Q: The target is the archaeal chemotaxis protein CheY, with this sequence: MSKKIMVVDDEPDILTTVGQMLEMSGFEVIRAASGKECIKKLTQSSANPDLIVLDIMMPEVSGWDVAAKIKENPRWNKIPIVFLTAKGDVMSIGMGGMTSEDYIVKPFDIKDLIERVKKILENY

The starting minibinder is: MRPLSLAEIIENLIRSYRELGLGGPEEFEREARRAQRKIEAAGDDEEARDAALIELFASVRKHMVPFRRDPRVESVLWSFARQLLAWHRRQ

Predicted structure:
Amino acid sequence: MSKKIMVVDDEPDILTTVGQMLEMSGFEVIRAASGKECIKKLTQSSANPDLIVLDIMMPEVSGWDVAAKIKENPRWNKIPIVFLTAKGDVMSIGMGGMTSEDYIVKPFDIKDLIERVKKILENY
Amino acid sequence: MRPLSLAEIIENLIRSYRELGLGGPEEFEREARRAQRKIEAAGDDEEARDAALIELFASVRKHMVPFRRDPRVESVLWSFARQLLAWHRRQ
Repeated sequence: MSKKIMVVDDEPDILTTVGQMLEMSGFEVIRAASGKECIKKLTQSSANPDLIVLDIMMPEVSGWDVAAKIKENPRWNKIPIVFLTAKGDVMSIGMGGMTSEDYIVKPFDIKDLIERVKKILENY
Repeated sequence: MRPLSLAEIIENLIRSYRELGLGGPEEFEREARRAQRKIEAAGDDEEARDAALIELFASVRKHMVPFRRDPRVESVLWSFARQLLAWHRRQ
């Protein structure tokens, strides 16, 4: 039974590349190009994703604001989140370590991201 | 709502920590206040501010993160993260 991964990032190359690699690894992928699109797709879907890969560094609605909304909603608050963060961003790394299942620093190895996603899902 | 100062954010965190009853509230307070003073002393020195922020995060990771499966602990961690991020964005 395939697991469903939501990937949220405003960079088209990230959405395309990460999404394709996850699909090749056997996952179903929901893509969102913004925080607003992420919330919209979560609200409209009858089934939750099994995990959310969430870019912190999005314009207008940051990944932190998106994550806060997810955690406040009883329907969504148990979905594990993996943050994508920037190298040298002490705030994002520190807050990710306090609040998320995992965090990954850009630039990252996509195979490493896939392995981390698989490991988290094995425990859920 | 008015933006919170760093001092108010740290005070909220310390108070919440005491209310959680996790143990060692005086040690946590000393660590948090020390990091706060270093952040305030750093001013616009990004390296010094980052080092002090790392110290603050290390203290929270040590004292609270092992208990984050408790919804009350998780709620405090998220509240702290949101307050600190809002503060940092104003710097």

A: Every structure here is modeled and every binding outcome predicted from it, not measured.

Q: What does Arg82Phe/Leu85Asp/His88Lys do to the binder?

A: The prediction is essentially unchanged, so the starting sequence remains the working design. In helix 4, position 82 trades a salt bridge with target Glu72 for aromatic packing against Trp64, Ala67, Ala68 and Lys71. Asp85 still meets target Trp64 and Met95, and Lys88 still meets Met91. New packing may offset the cost of placing charges against nonpolar side chains.

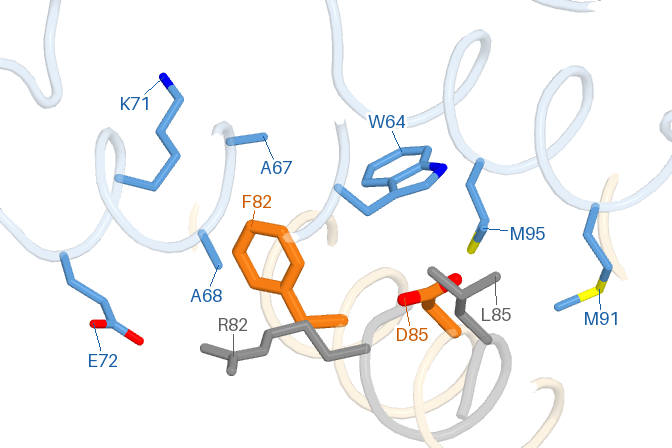
Leu85Asp and Arg82Phe near target Trp64, Glu72 and Met95, with old side chains gray, new ones orange and target residues blue. Each close-up shows one of several predicted models, with close polar atoms joined by dashes; the discussion ignores those that don't recur across predictions.

Q: And Glu46Pro/Arg68His/Leu85Lys?

A: A predicted gain, and this becomes the working design. Lys85 keeps leucine's contacts with target Trp64 and Met95 and adds a salt bridge to Asp65, so its long stem and charged tip may both help. In the binder's loop, His68 hydrogen-bonds to target Glu101, whereas arginine bonded to the Ser100 backbone. Position 46 has no lasting target contact either way.

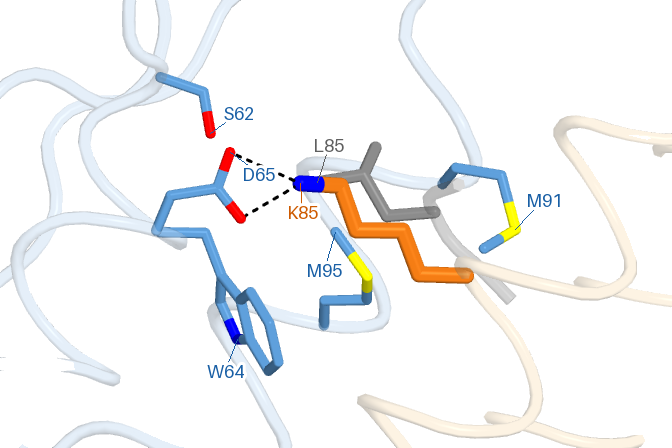
Leu85Lys beside target Trp64, Asp65 and Met95.

Q: How does Asp50Asn/Leu77Val/His88Phe compare?

A: The predicted effect is negative. Asn50, in helix 3, still lies against target Val90, and Phe88 against Met91. Val77 settles onto target Met98, which leucine only grazed along with Thr99. These contacts don't explain the loss, and the mutant is dropped.

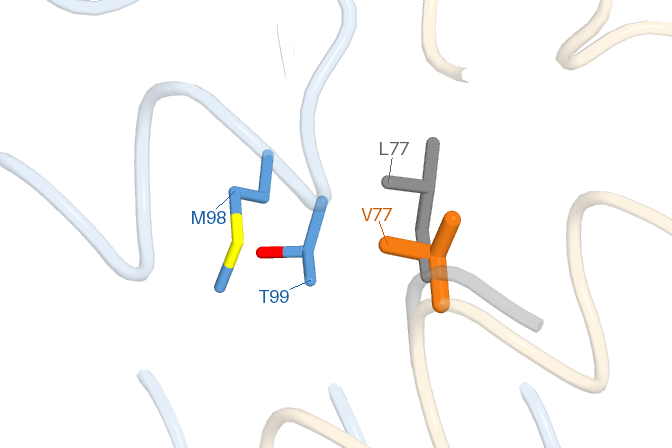
Leu77Val with target Met98 and Thr99.

Q: What about Asp50Glu/Arg69Lys/Lys85Asp?

A: It gives a large predicted loss. Asp85 replaces the salt bridge to target Asp65 with a nearby like charge. Loop residue 69 gives up its salt bridge with target Glu101 and its contact with Tyr124, while Glu50 stays on Val90. Lost charge pairing is a plausible cause, though Asp85 was tolerated in the first mutant, with different companions.

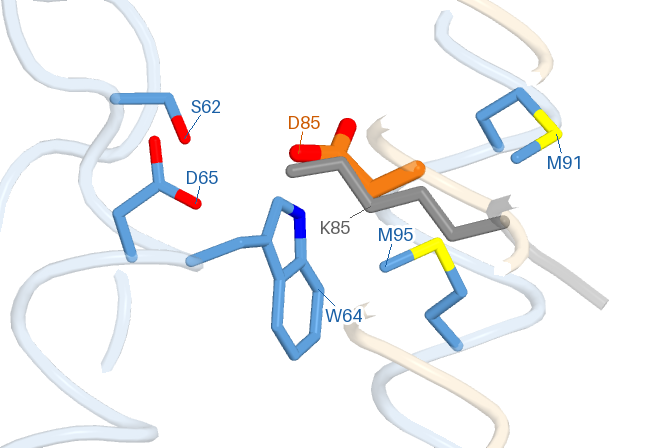
Lys85Asp near target Trp64, Asp65 and Met95.

Q: What comes of Ala81Gly/Lys85Met/His88Phe?

A: The predicted effect is positive, making this the working design. Met85 gives up lysine's contacts with target Trp64 and Asp65 and lies among Met57, Ser62, Met91 and Met95. A flexible, nonpolar side chain plausibly suits that methionine-rich patch. Gly81 only brushes target Trp64, where alanine rested, perhaps letting the helix settle differently. Phe88 stays on target Met91; it also appeared in a losing mutant, so its contribution is unclear.

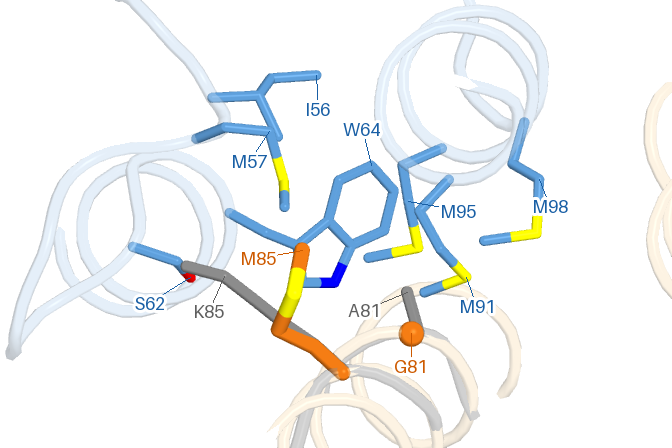
Lys85Met and Ala81Gly near target Met57, Trp64, Met91 and Met95, with the old binder laid onto the new pose.

Q: How does Ile54Glu/Leu56Ile/His68Arg fare?

A: The predicted loss is large. Glu54 puts a charge against the nonpolar target Val90, probably a poorer match than isoleucine. Position 68 shifts from target Ser100 to Thr99, and position 56 stays out of the interface. Binder Arg89 also loses its hydrogen bond to the target Met58 backbone, although it gains a salt bridge with Asp65.

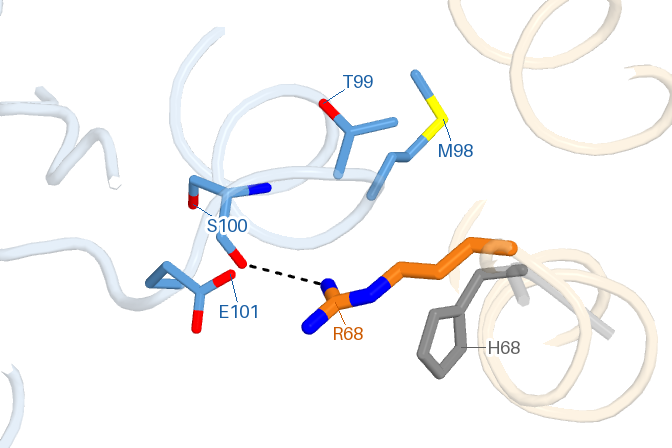
His68Arg beside target Thr99, Ser100 and Glu101.

Q: And Val65Asn/Phe80Lys/Leu84Val?

A: A large predicted loss, with no reliable model of the complex. In the working design, binder Val65 and Phe80 both cover target Met98, and Leu84 meets Met91. A polar amide and a charge probably suit Met98 poorly, and valine has less reach than leucine, but the new contacts are unknown.

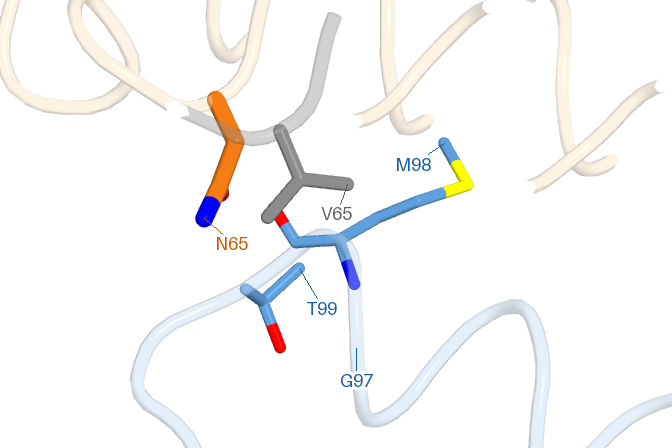
Val65Asn with target Gly97, Met98 and Thr99.

Q: What happens with Phe57His/Arg61His/Leu77Ile?

A: The predicted effect is strongly negative, and the binder's placement is uncertain. Phe57, in helix 3, normally spans target Met91, Gly94, Met95 and Met98, where glycine leaves room for a broad ring. Histidine is smaller and more polar, so it may fill that space badly. Binder Arg61 and Leu77 had only glancing contacts to lose.

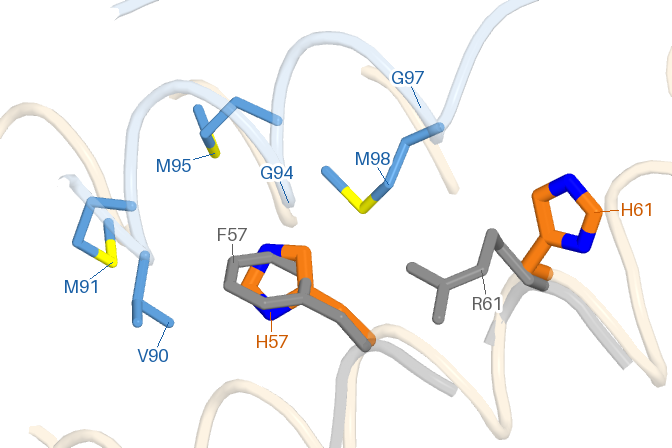
Phe57His and Arg61His near target Met91, Gly94, Met95 and Met98, with the mutant laid onto the earlier design's pose.

Q: What does Val65Met/Glu74Tyr/Arg89Tyr bring?

A: It brings a large predicted loss. Tyr89 abandons arginine's hydrogen bonds to the backbone of target Met58 and Glu60, instead bonding to Asp89 and touching Met91. Met65 stays on target Met98, and Tyr74, replacing a barely engaged glutamate, reaches Lys71 and the Thr99 backbone. The new contacts apparently fail to replace the old, which also include binder Phe57 against target Met95.

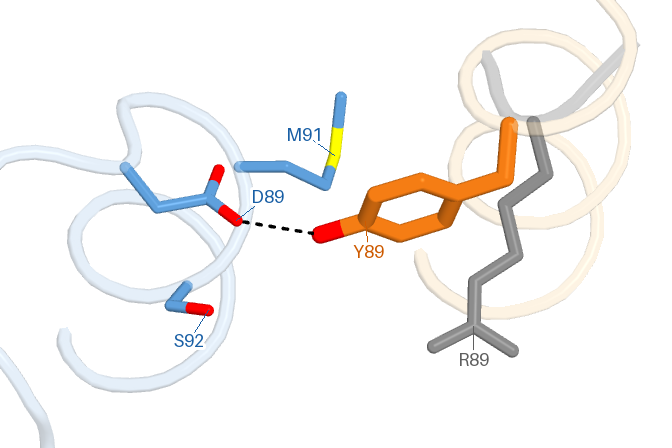
Arg89Tyr with target Asp89, Met91 and Ser92, with the old binder laid onto the new pose.

Q: How about Asp50Glu/Leu77Met/Leu84Phe?

A: The outcome is a large predicted loss. Glu50 and Phe84 keep their target partners, Val90 and Met91, and Met77 engages Met98 more fully than leucine. However, binder Trp78 loses target Thr99, and binder Arg82 loses Trp64. The altered side chains may nudge helix 4 out of place, though the contacts leave the size of the loss unexplained.

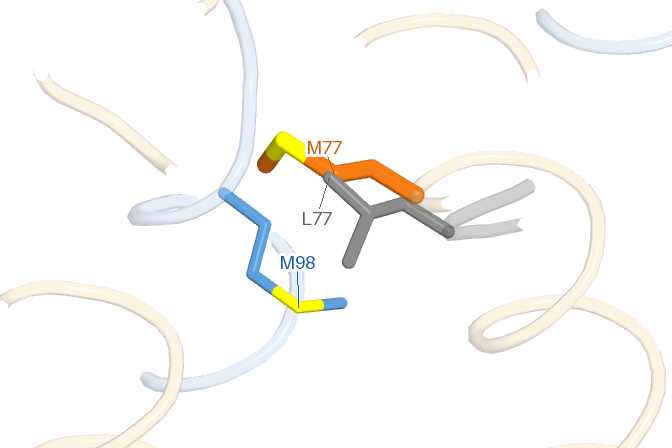
Leu77Met beside target Met98.

Q: And Glu74Gln/Phe88Leu/Arg89Asn?

A: Strongly negative in the prediction, with no dependable binding arrangement. Asparagine is probably too short to reproduce Arg89's bonds to the target Met58 and Glu60 backbone, and leucine offers Met91 less surface than Phe88 does. Binder Glu74 only skimmed target Ser100.

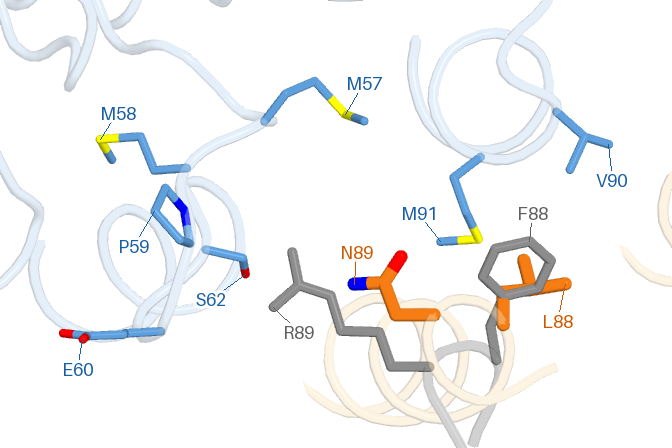
Arg89Asn and Phe88Leu near target Met58, Glu60 and Met91.

Q: What is the result of Arg61Pro/Trp78Leu/Arg82Lys?

A: A large loss is predicted, and the complex cannot be modeled with confidence. Proline could disrupt helix 3 near target Gly97. Leucine is smaller than Trp78, which spreads over the target surface around Trp64, Ala68 and Lys71. Lysine keeps Arg82's charge but may not reproduce its salt bridges with target Asp65 and Glu72. This mutant cannot separate those possibilities.

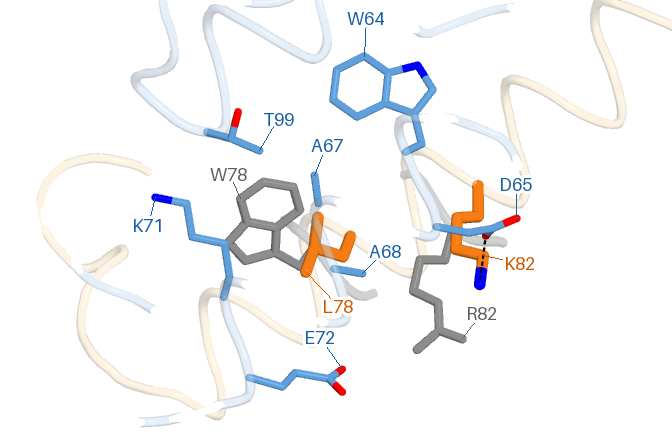
Trp78Leu and Arg82Lys near target Trp64, Asp65, Ala68, Lys71 and Glu72.

Q: What about Phe57Gln/Phe88Val/Arg89Ser?

A: The predicted effect is sharply negative, and no trustworthy pose emerges. The substitutions remove the ring over target Gly94 and Met95, the ring against Met91, and the arginine reaching the Met58 and Glu60 backbone. Smaller replacements likely leave those sites poorly covered.

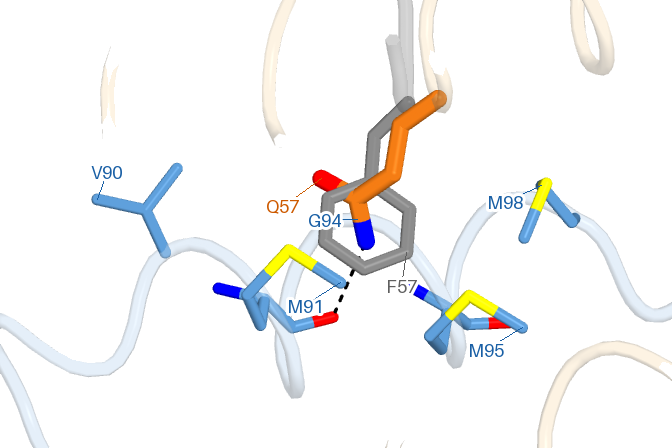
Phe57Gln with target Met91, Gly94, Met95 and Met98.

Q: And Asp50Val/Phe57Gln/Val65Leu?

A: Again the predicted loss is large and the pose unresolved. Val50 and Leu65 are nonpolar, seemingly reasonable for positions facing target Val90 and Met98. Suspicion therefore falls on polar Gln57 among the target's methionines, although it is not tested alone.

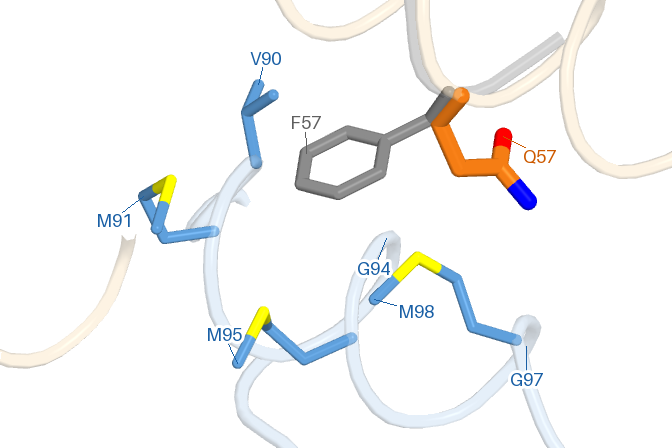
Phe57Gln near target Met91, Gly94, Met95 and Met98, with the mutant laid onto the earlier design's pose.

Q: How does Phe57Leu/Glu74Gln/Leu77Ile do?

A: It shows a large predicted loss. Leu57 keeps target Gly94 and Met98 but no longer reaches Met91 or Met95, suggesting that nonpolar character without the ring's breadth is insufficient. Gln74 makes no lasting contact, and Ile77 sits more firmly against target Trp64 and Met98 without rescuing the mutant.

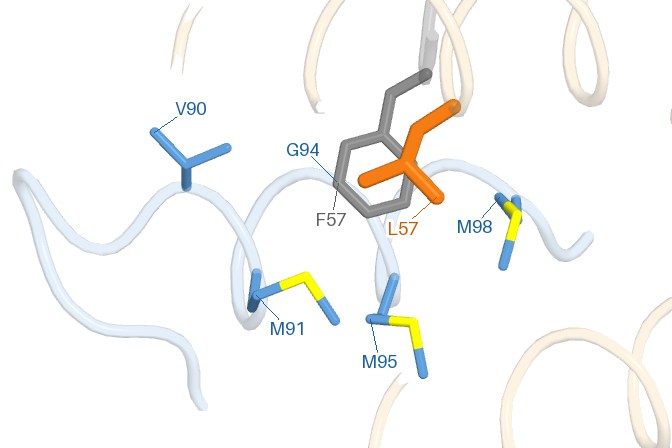
Phe57Leu beside target Met91, Gly94, Met95 and Met98.

Q: What follows from Phe57Leu/Phe80Met/Arg82Glu?

A: A heavy predicted loss, with no credible docked structure. Both binder rings that meet target Met98 are gone. Glu82 also puts a negative charge where arginine paired with target Asp65 and Glu72, so repulsion may compound the weaker packing.

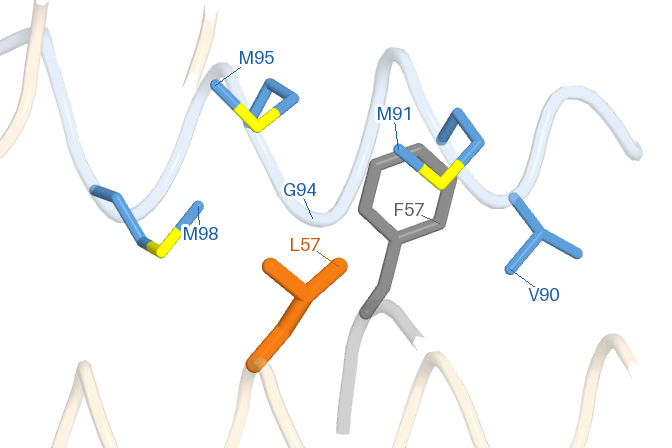
Phe57Leu with target Val90, Met91, Gly94, Met95 and Met98.

Q: And Phe57Tyr/Val65Thr/Gly81Met?

A: The predicted effect is strongly negative, leaving the pose undetermined. Tyr57 and Thr65 each bring a hydroxyl to the nonpolar surface around target Met98. Met81 adds bulk where glycine lies close to target Trp64, Met95 and Met98. Either buried polarity or crowding could be responsible.

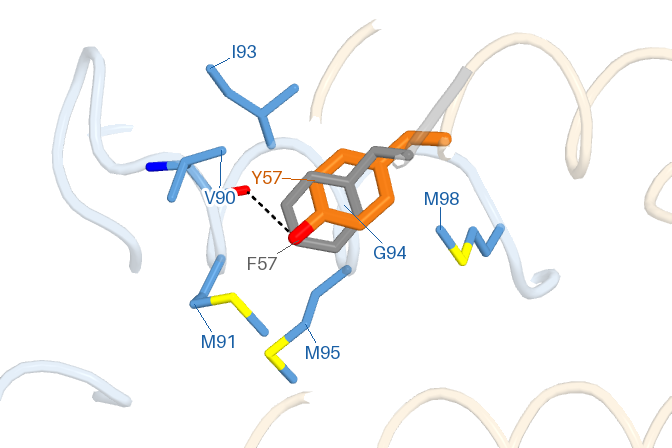
Phe57Tyr near target Met91, Gly94, Met95 and Met98.

Q: What does Ile54Thr/Ser59Thr/Trp78Leu do?

A: It yields a predicted gain and becomes the working design. Leu78 keeps the backbone hydrogen bond to target Trp64 and the packing against Trp64, Ala68 and Lys71, while releasing Ala67, Phe83 and Thr99. Thr54 only grazes target Val90, where isoleucine rested, and position 59 remains outside the interface. Reduced contact doesn't explain a gain, but Leu78 is evidently tolerated, which points to Pro61 or Lys82 in its earlier loss.

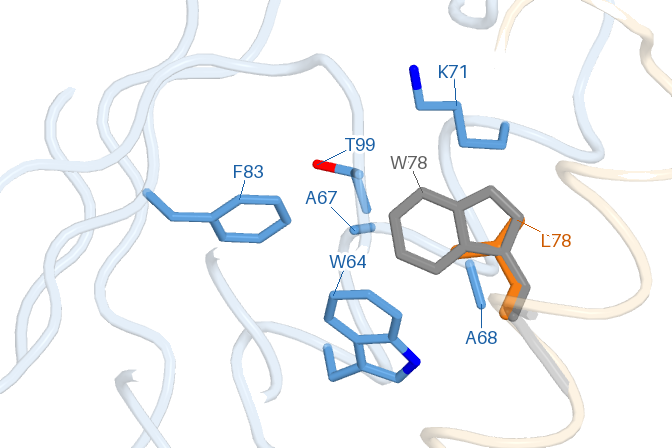
Trp78Leu beside target Trp64, Ala67, Ala68, Lys71, Phe83 and Thr99.

Q: And Val65Leu/Leu78Thr/Phe80Tyr?

A: The prediction is a large loss. Thr78 retains the backbone bond to target Trp64, but its side chain reaches only Ala68, so it is probably too short and polar here. Leu65 moves from target Met98 to Thr99, and Tyr80 stays on Met98 with an added hydroxyl.

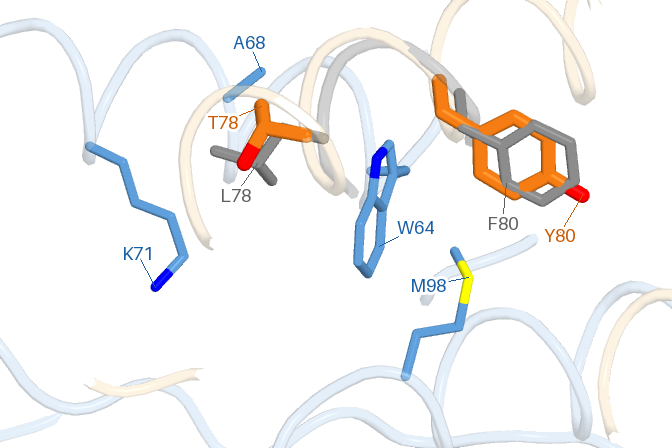
Leu78Thr and Phe80Tyr with target Trp64, Ala68, Lys71 and Met98.

Q: Which design is best overall?

A: The one carrying Glu46Pro/Ile54Thr/Ser59Thr/Arg68His/Trp78Leu/Ala81Gly/Leu85Met/His88Phe, a large predicted gain over the start with a confidently modeled interface.

Its sequence is: MRPLSLAEIIENLIRSYRELGLGGPEEFEREARRAQRKIEAAGDDPEARDAALTELFATVRKHMVPFHRDPRVESVLLSFGRQLMAWFRRQ

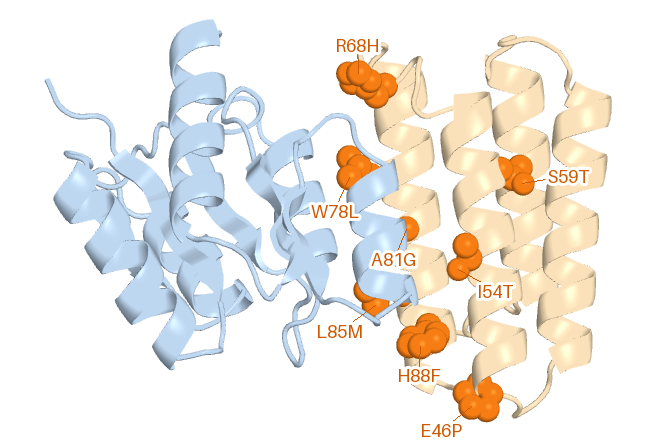
The final complex, with the target pale blue, the binder pale orange and side chains that differ from the start as orange spheres.

Q: What does this target want from a binder?

A: The predictions favor nonpolar coverage of its methionine-rich face. Binder Phe57 spans target Met91, Gly94, Met95 and Met98, and every mutant replacing it shows a large predicted loss. Binder Val60, Val65 and Phe80 surround target Met98, while Leu53, Leu84 and Phe88 meet Met91. Flexible Met85 reaches target Met57, Met91 and Met95, with a small residue at binder position 81. At 78, leucine is enough to cover target Trp64, Ala68 and Lys71.

Around that core, the predictions favor binder Arg82 paired with target Asp65, Glu74 paired with Lys71, and Arg89 bonded to the Met58 and Glu60 backbone. They generally disfavor polar groups against the methionines, acidic residues near target Asp65 and Glu72, and shortening Arg89. Because the substitutions come in groups, these preferences are inferences from patterns across mutants.